# Mutations at a nanobody interface with quinol monooxygenase YgiN

An aspartate on a loop of the bacterial quinol monooxygenase YgiN was the most distinctive residue of the site, engaged by three residues of the starting nanobody at once. All structures and binding effects described here came from computation, not measurement.

Target sequence: MIKVIAKSFPKEGKVENILELSKELVKETLKENGCIKYEMYQDIKDPNVLIMIEEWETIEDLNSHMASEHFKRIVPKIGEYREKDSEISVCKKLI

Starting nanobody: DVQLVESGGGLVQPGGSLRLSCAASESLAGISLMAWYRQGPGEQRELVAVIFLNGTANYADSVKGRFTISRDNAKNMVYLLMSNLRPEDTAVYYCNRVGYNPWGQGTQVTVSS

The two are predicted to dock like this:
């Protein structure tokens, strides 16, 4: 089981643009084999910080996700609304 | 926009080695994920290896133990060291900032006896 924590930083006033694109991304990603969880959160203290929480059965499932049609189509569009690159942690579960 | 130029491809015999290079036009120090993808004849582009800013790397099962991705943020370079090459590794290889457009022209790797 692989946990991914992806923190993203929208440009000023662009949170809604990212959310709209993310709805389709989440919908398509949840159809993927090995996708256990794919949910977006907003930091309570800083509404300009968005966090995607992902769980994958295997690292190969995560690799397939990053090569998927919906990833390659949607994620670059989201990237245009980010102030800077996302901070991404890929973790194995210990507890 | 970060421009990416792939190089280092060529013709090699099975069991051989190649090192692919990816030169970035701008600093990689703020770029979280860099990757190599490949596309064989008539195939979809597939992810081969990904490297994080902290140097952690993940690989497709088909290349594990044979390929090594690395990044040099000071020189704005990403590398793919390919060892024990097989005919099925024949493809155009692309370096990419994961989740961004556009794609470069790629570099052709041909593994043939």
């Amino acid at each position: 089981m692989i946990k991914v924590i992806a923190k993203s930083f929208p440009k000023e006033g662009k949170v809604e643009n990212i959310l709209e694109l993310s709805k389709e991304l989440v919908k398509e990603t949840l159809k993927e084999n090995g996708c256990i969880k794919y949910e977006m959160y907003q930091d309570i203290k800083d509404p300009n910080v968005l966090i995607m929480i992902e769980e994958w059965e295997t690292i190969e499932d995560l690799n397939s996700h990053m090569a998927s049609e919906h990833f390659k189509r949607i994620v670059p569009k989201i990237g245009e609304y980010r102030e800077k690159d996302s901070e991404i942690s890929v973790c194995k579960k210990l507890i | 926009d970060v421009q990416l130029v792939e190089s280092g491809g060529g013709l090699v015999q099975p069991g051989g080695s190649l090192r692919l290079s990816c030169a970035a036009s701008e600093s990689l120090a703020g770029i979280s994920l860099m990757a190599w993808y490949r596309q064989g004849p008539g195939e979809q582009r597939e992810l081969v290896a990904v490297i994080f800013l902290n140097g952690t790397a993940n690989y497709a099962d088909s290349v594990k133990g044979r390929f090594t991705i690395s990044r040099d943020n000071a020189k704005n370079m990403v590398y793919l060291l390919m060892s024990n090459l097989r005919p099925e590794d024949t493809a155009v290889y692309y370096c990419n900032r994961v989740g961004y457009n556009p794609w470069g022209q790629g570099t052709q790797v041909t593994v043939s006896s």

Residues were numbered sequentially along each chain, not by an antibody scheme. The aspartate, target D85, formed a salt bridge with binder R97 and hydrogen bonds with binder Y100 and the backbone of S32. Binder L33 and F52 covered a target strand, while framework Y37, L47 and D61 met a helical surface. Each trial modified the best design so far, called the baseline.

## Trial 1: I31→L + S32→D + N58→Y

With I31→L + S32→D + N58→Y, predicted binding was much weaker. Binder S32 in CDR1 had hydrogen-bonded to target D85 and S86, I31 had grazed D85, and N58 in CDR2 had rested on target I59. The variant had no reliable pose. An aspartate beside D85 could be repelled, although the three effects were not separated.

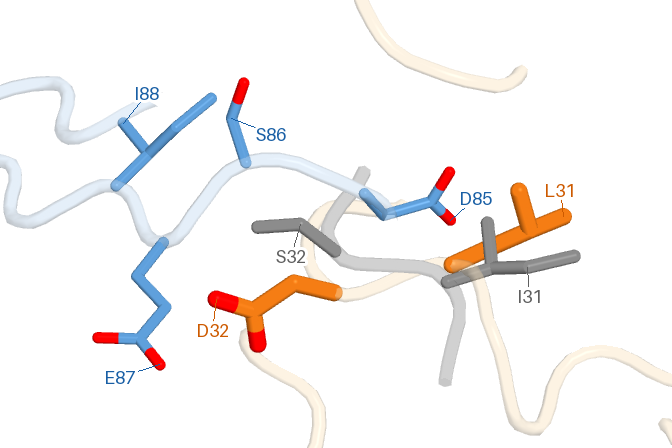
Binder S32→D and I31→L beside target D85, S86, E87 and I88, with old side chains gray, new ones orange and target residues blue. Dashes in these pictures mark polar contacts in a single prediction; the text follows the consensus of the predictions, so the two can differ.

## Trial 2: F52→Y

F52→Y in CDR2 was predicted to strengthen binding and entered the baseline. The phenylalanine had packed against target I88 and V90. Tyrosine kept only V90, while binder Y100 gained packing against target D85. The added hydroxyl made no identified hydrogen bond, so the local contacts did not readily explain the gain.

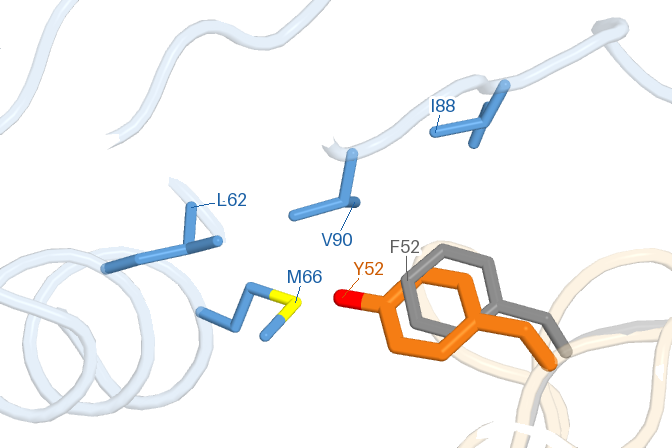
Binder F52→Y with target L62, M66, I88 and V90.

## Trial 3: L33→V + Y52→F + Y100→L

L33→V + Y52→F + Y100→L was computed to be highly unfavorable, and no dependable complex emerged. The mutations shortened the side chain lying on target I88, reversed the preceding change, and removed the CDR3 hydroxyl available to target R82 and D85. A leucine side chain cannot hydrogen-bond, but any of the three changes might have contributed.

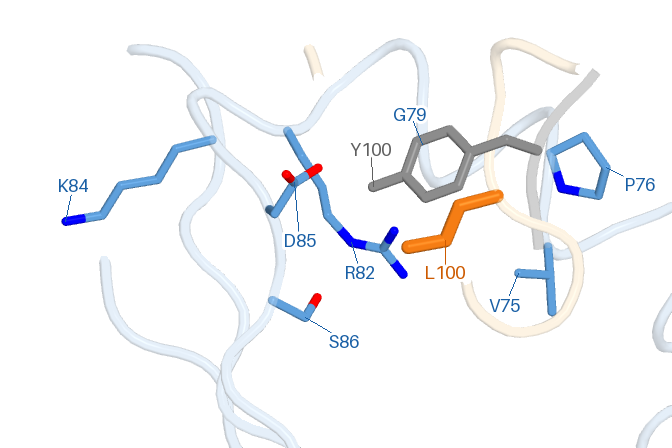
Binder Y100→L among target residues including P76, G79, R82 and D85.

## Trial 4: Y59→S + R97→K + Y100→N

Predicted binding was far weaker after Y59→S + R97→K + Y100→N, with the nanobody's placement uncertain. Binder Y59 had bonded to target N63 through its backbone, which serine retains. The other mutations altered two partners of target D85. Lysine lacks arginine's forked hydrogen-bonding group and asparagine lacks tyrosine's reach, so that polar network may have been disrupted.

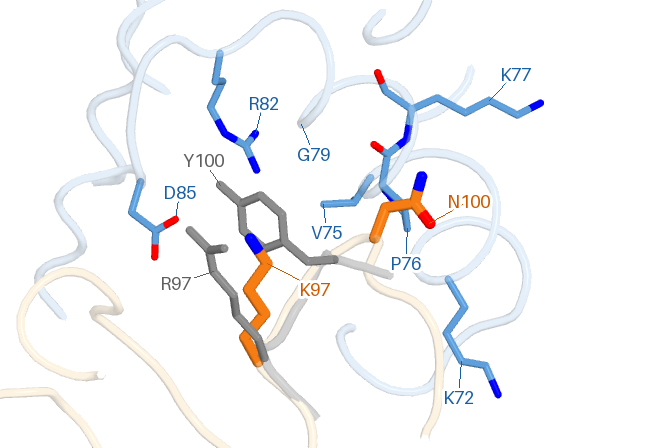
Binder Y100→N and R97→K, overlaid on the earlier pose, near target P76, G79, R82 and D85.

## Trial 5: Y59→G

Y59→G in CDR2 was predicted to be helpful and was carried forward. The backbone hydrogen bond to target N63 gave way to marginal contact with E60 and N63, while binder Y52 picked up packing on target I88. Glycine's flexibility may have let CDR2 settle against the hydrophobic strand.

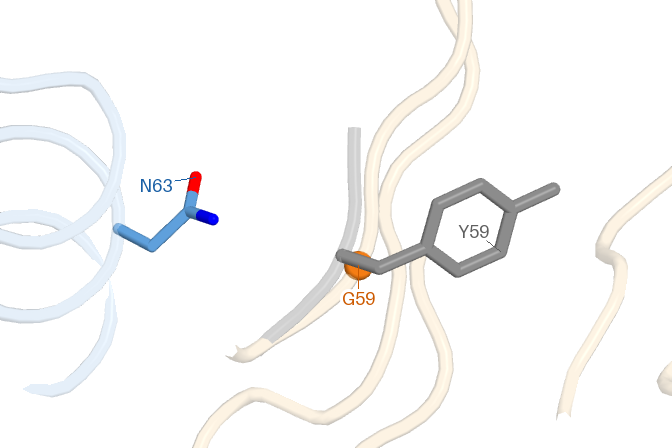
Binder Y59→G next to target N63.

## Trial 6: I31→A

I31→A was predicted to be harmless but offered no advantage, so the baseline stood. Both residues only brushed target D85, suggesting that isoleucine's bulk contributed little to the interface.

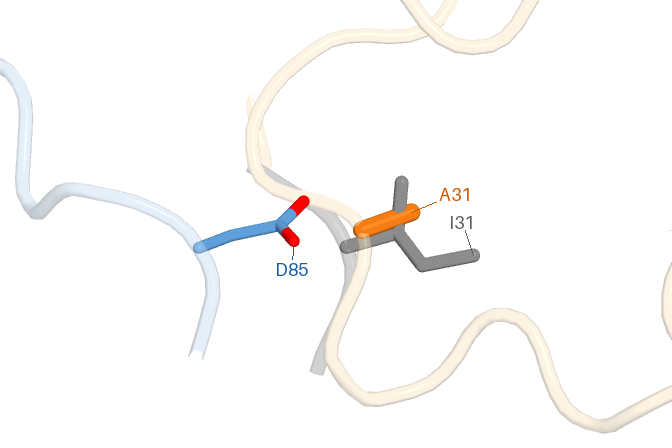
Binder I31→A beside target D85.

## Trial 7: Y100→H

Y100→H left predicted binding about the same and was not adopted. Tyrosine had hydrogen-bonded to target R82 and D85, whereas the shorter histidine merely skimmed these residues and P76. Binder Y52 also lost its packing on target I88. The tyrosine's bonds thus seemed dispensable, at least with another polar ring in its place.

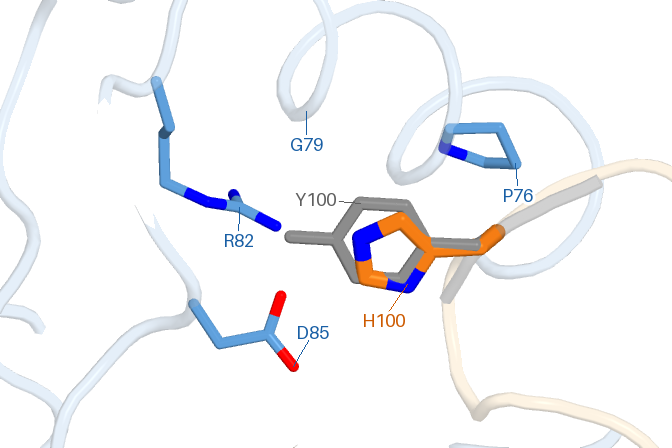
Binder Y100→H with target P76, G79, R82 and D85.

## Trial 8: T56→I

T56→I in CDR2 was predicted to weaken binding greatly. Threonine had made no persistent target contact, and the variant could not be placed reliably, so contacts offered no explanation. Its hydroxyl may have supported the loop's shape.

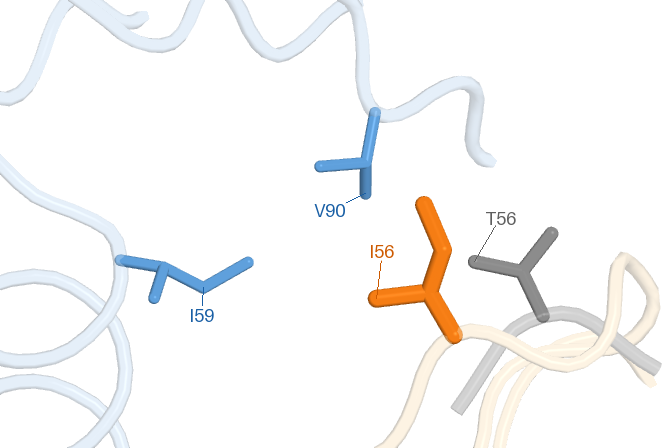
Binder T56→I with target I59 and V90.

## Trial 9: I31→V + Y52→N + G99→D

Together, I31→V + Y52→N + G99→D were computed to be strongly unfavorable and left the pose unresolved. Asparagine removed the ring covering target I88 and V90, while aspartate put a charge where glycine had lightly touched the nonpolar target residues F71, V75 and P76. Either seemed a likelier cause than trimming binder I31, though none was isolated.

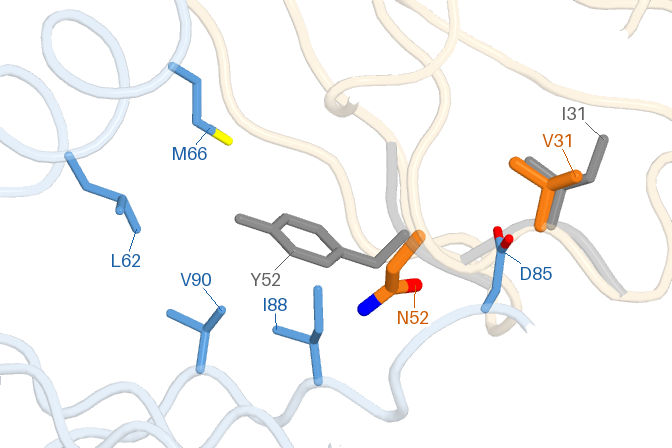
Binder Y52→N and I31→V, overlaid on the earlier pose, with target L62, M66, D85, I88 and V90.

## Trial 10: L33→Y

L33→Y in CDR1 was predicted to be very harmful. Leucine had packed against target I88, and tyrosine yielded no trustworthy arrangement. The space beside the strand was probably too small for a large, rigid ring.

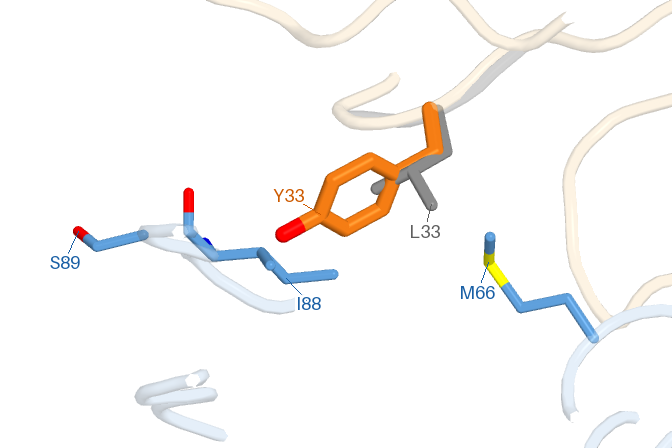
Binder L33→Y, overlaid on the earlier pose, near target M66, I88 and S89.

## Trial 11: I31→L

With I31→L alone, predicted binding was much weaker and the pose became uncertain. Isoleucine's faint contact with target D85 did not explain this. Since alanine was tolerated, leucine's more distant branch point may have fitted poorly within CDR1. This mutation could by itself have accounted for the first trial's result.

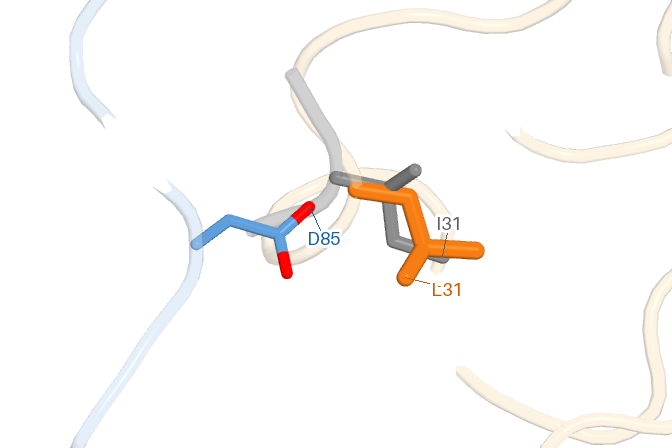
Binder I31→L, overlaid on the earlier pose, beside target D85.

## Trial 12: I31→H

I31→H was computed to be highly unfavorable. Although histidine could in principle bond to the nearby target D85, no reliable complex formed in the model. Like leucine, it branches at the gamma carbon, consistent with a restriction on shape.

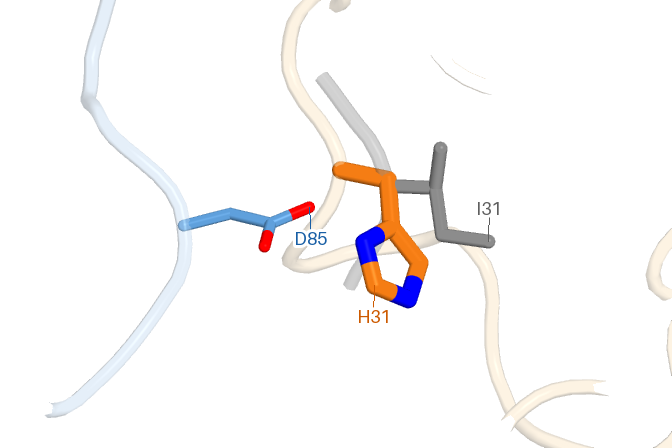
Binder I31→H next to target D85.

## Trial 13: G99→I

G99→I in CDR3 was predicted to weaken binding sharply. Glycine had just reached target F71, V75 and P76, but isoleucine gave no settled pose despite suiting their hydrophobic character. The position may have lacked room or required a backbone conformation particular to glycine.

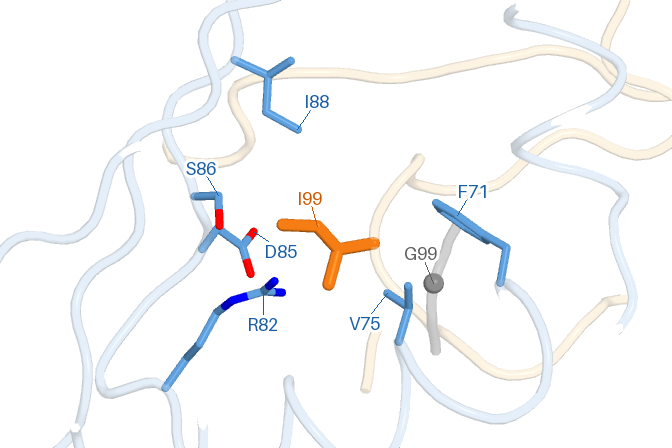
Binder G99→I among target residues including F71, V75, D85 and I88.

## Trial 14: G99→R

Predicted binding was far weaker with G99→R, and no dependable interface replaced glycine's light contact with the target helix. That hydrophobic and positively charged replacements fared alike pointed to size or backbone geometry more than polarity.

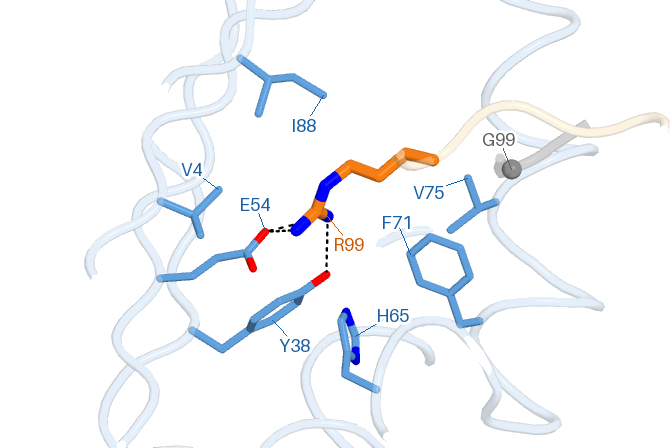
Binder G99→R among target residues including E54, H65, F71 and V75.

## Trial 15: L33→A + L53→K + Y100→H

L33→A + L53→K + Y100→H was computed to be favorable and became the baseline. Alanine gave up the contact with target I88, while neighboring binder S32 gained packing on I88 and D85. Binder H100 kept a hydrogen bond to target D85 but none to R82, and position 53 had no lasting target contact before or after. A smaller residue 33 may have let CDR1 approach more closely. Histidine alone had been neutral, however, and the other two mutations were never tested singly, so no one change could be credited.

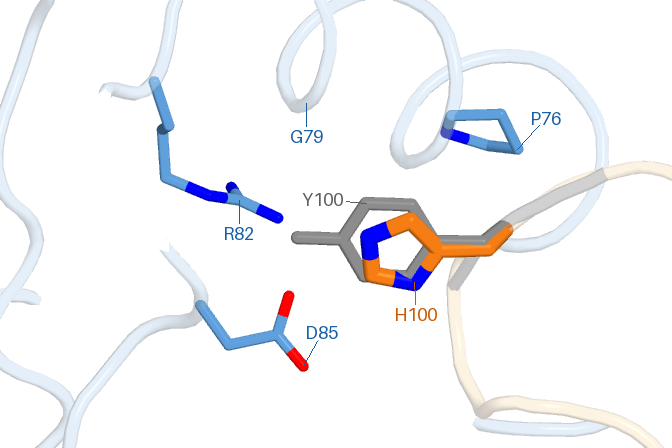
Binder Y100→H near target P76, G79, R82 and D85.

## Trial 16: V98→I

V98→I in CDR3 was predicted to be harmful and was not kept. Both side chains packed against target M66 and F71, so no lost contact explained the decline. The extra carbon may have crowded a space that valine already filled.

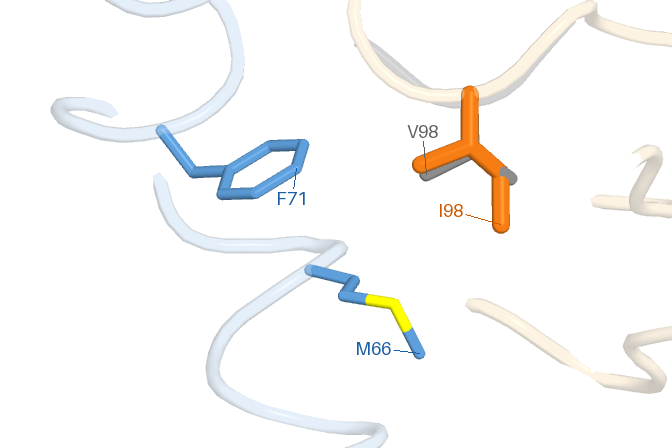
Binder V98→I against target M66 and F71.

## The final design

The best design carried L33→A + F52→Y + L53→K + Y59→G + Y100→H. Its predicted binding was much stronger than that of the starting nanobody, and its interface was modelled with confidence.

Final nanobody: DVQLVESGGGLVQPGGSLRLSCAASESLAGISAMAWYRQGPGEQRELVAVIYKNGTANGADSVKGRFTISRDNAKNMVYLLMSNLRPEDTAVYYCNRVGHNPWGQGTQVTVSS

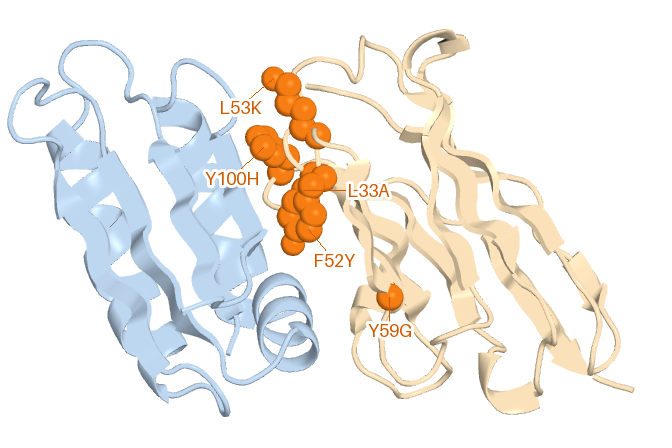
The final complex, with the target pale blue, the binder pale orange and side chains differing from the start as orange spheres.

## What the predictions favored

The predictions favored polar partners around target D85: a serine at binder position 32 that also bonded to the target S86 backbone, an arginine at 97 for the salt bridge, and a polar ring, tyrosine or histidine, at 100. The case for S32 and R97 rested mainly on their contacts, since neither was mutated alone.

The nonpolar surfaces favored a close fit, with binder Y52 over target I88 and V90, and valine rather than isoleucine at 98 against target M66 and F71. Binder Y37, L47, V50, N58 and D61 lined the target helix from I59 to A67, while binder N101 and W103 met target P76 and K72, although their individual contributions were untested.

Elsewhere in the binder, the predictions favored glycine at 59 and 99, isoleucine or alanine at 31, and alanine at 33 in the company of K53 and H100. They disfavored leucine or histidine at 31, tyrosine at 33, isoleucine at 56 and bulky side chains at 99, even though most of these positions scarcely met the target.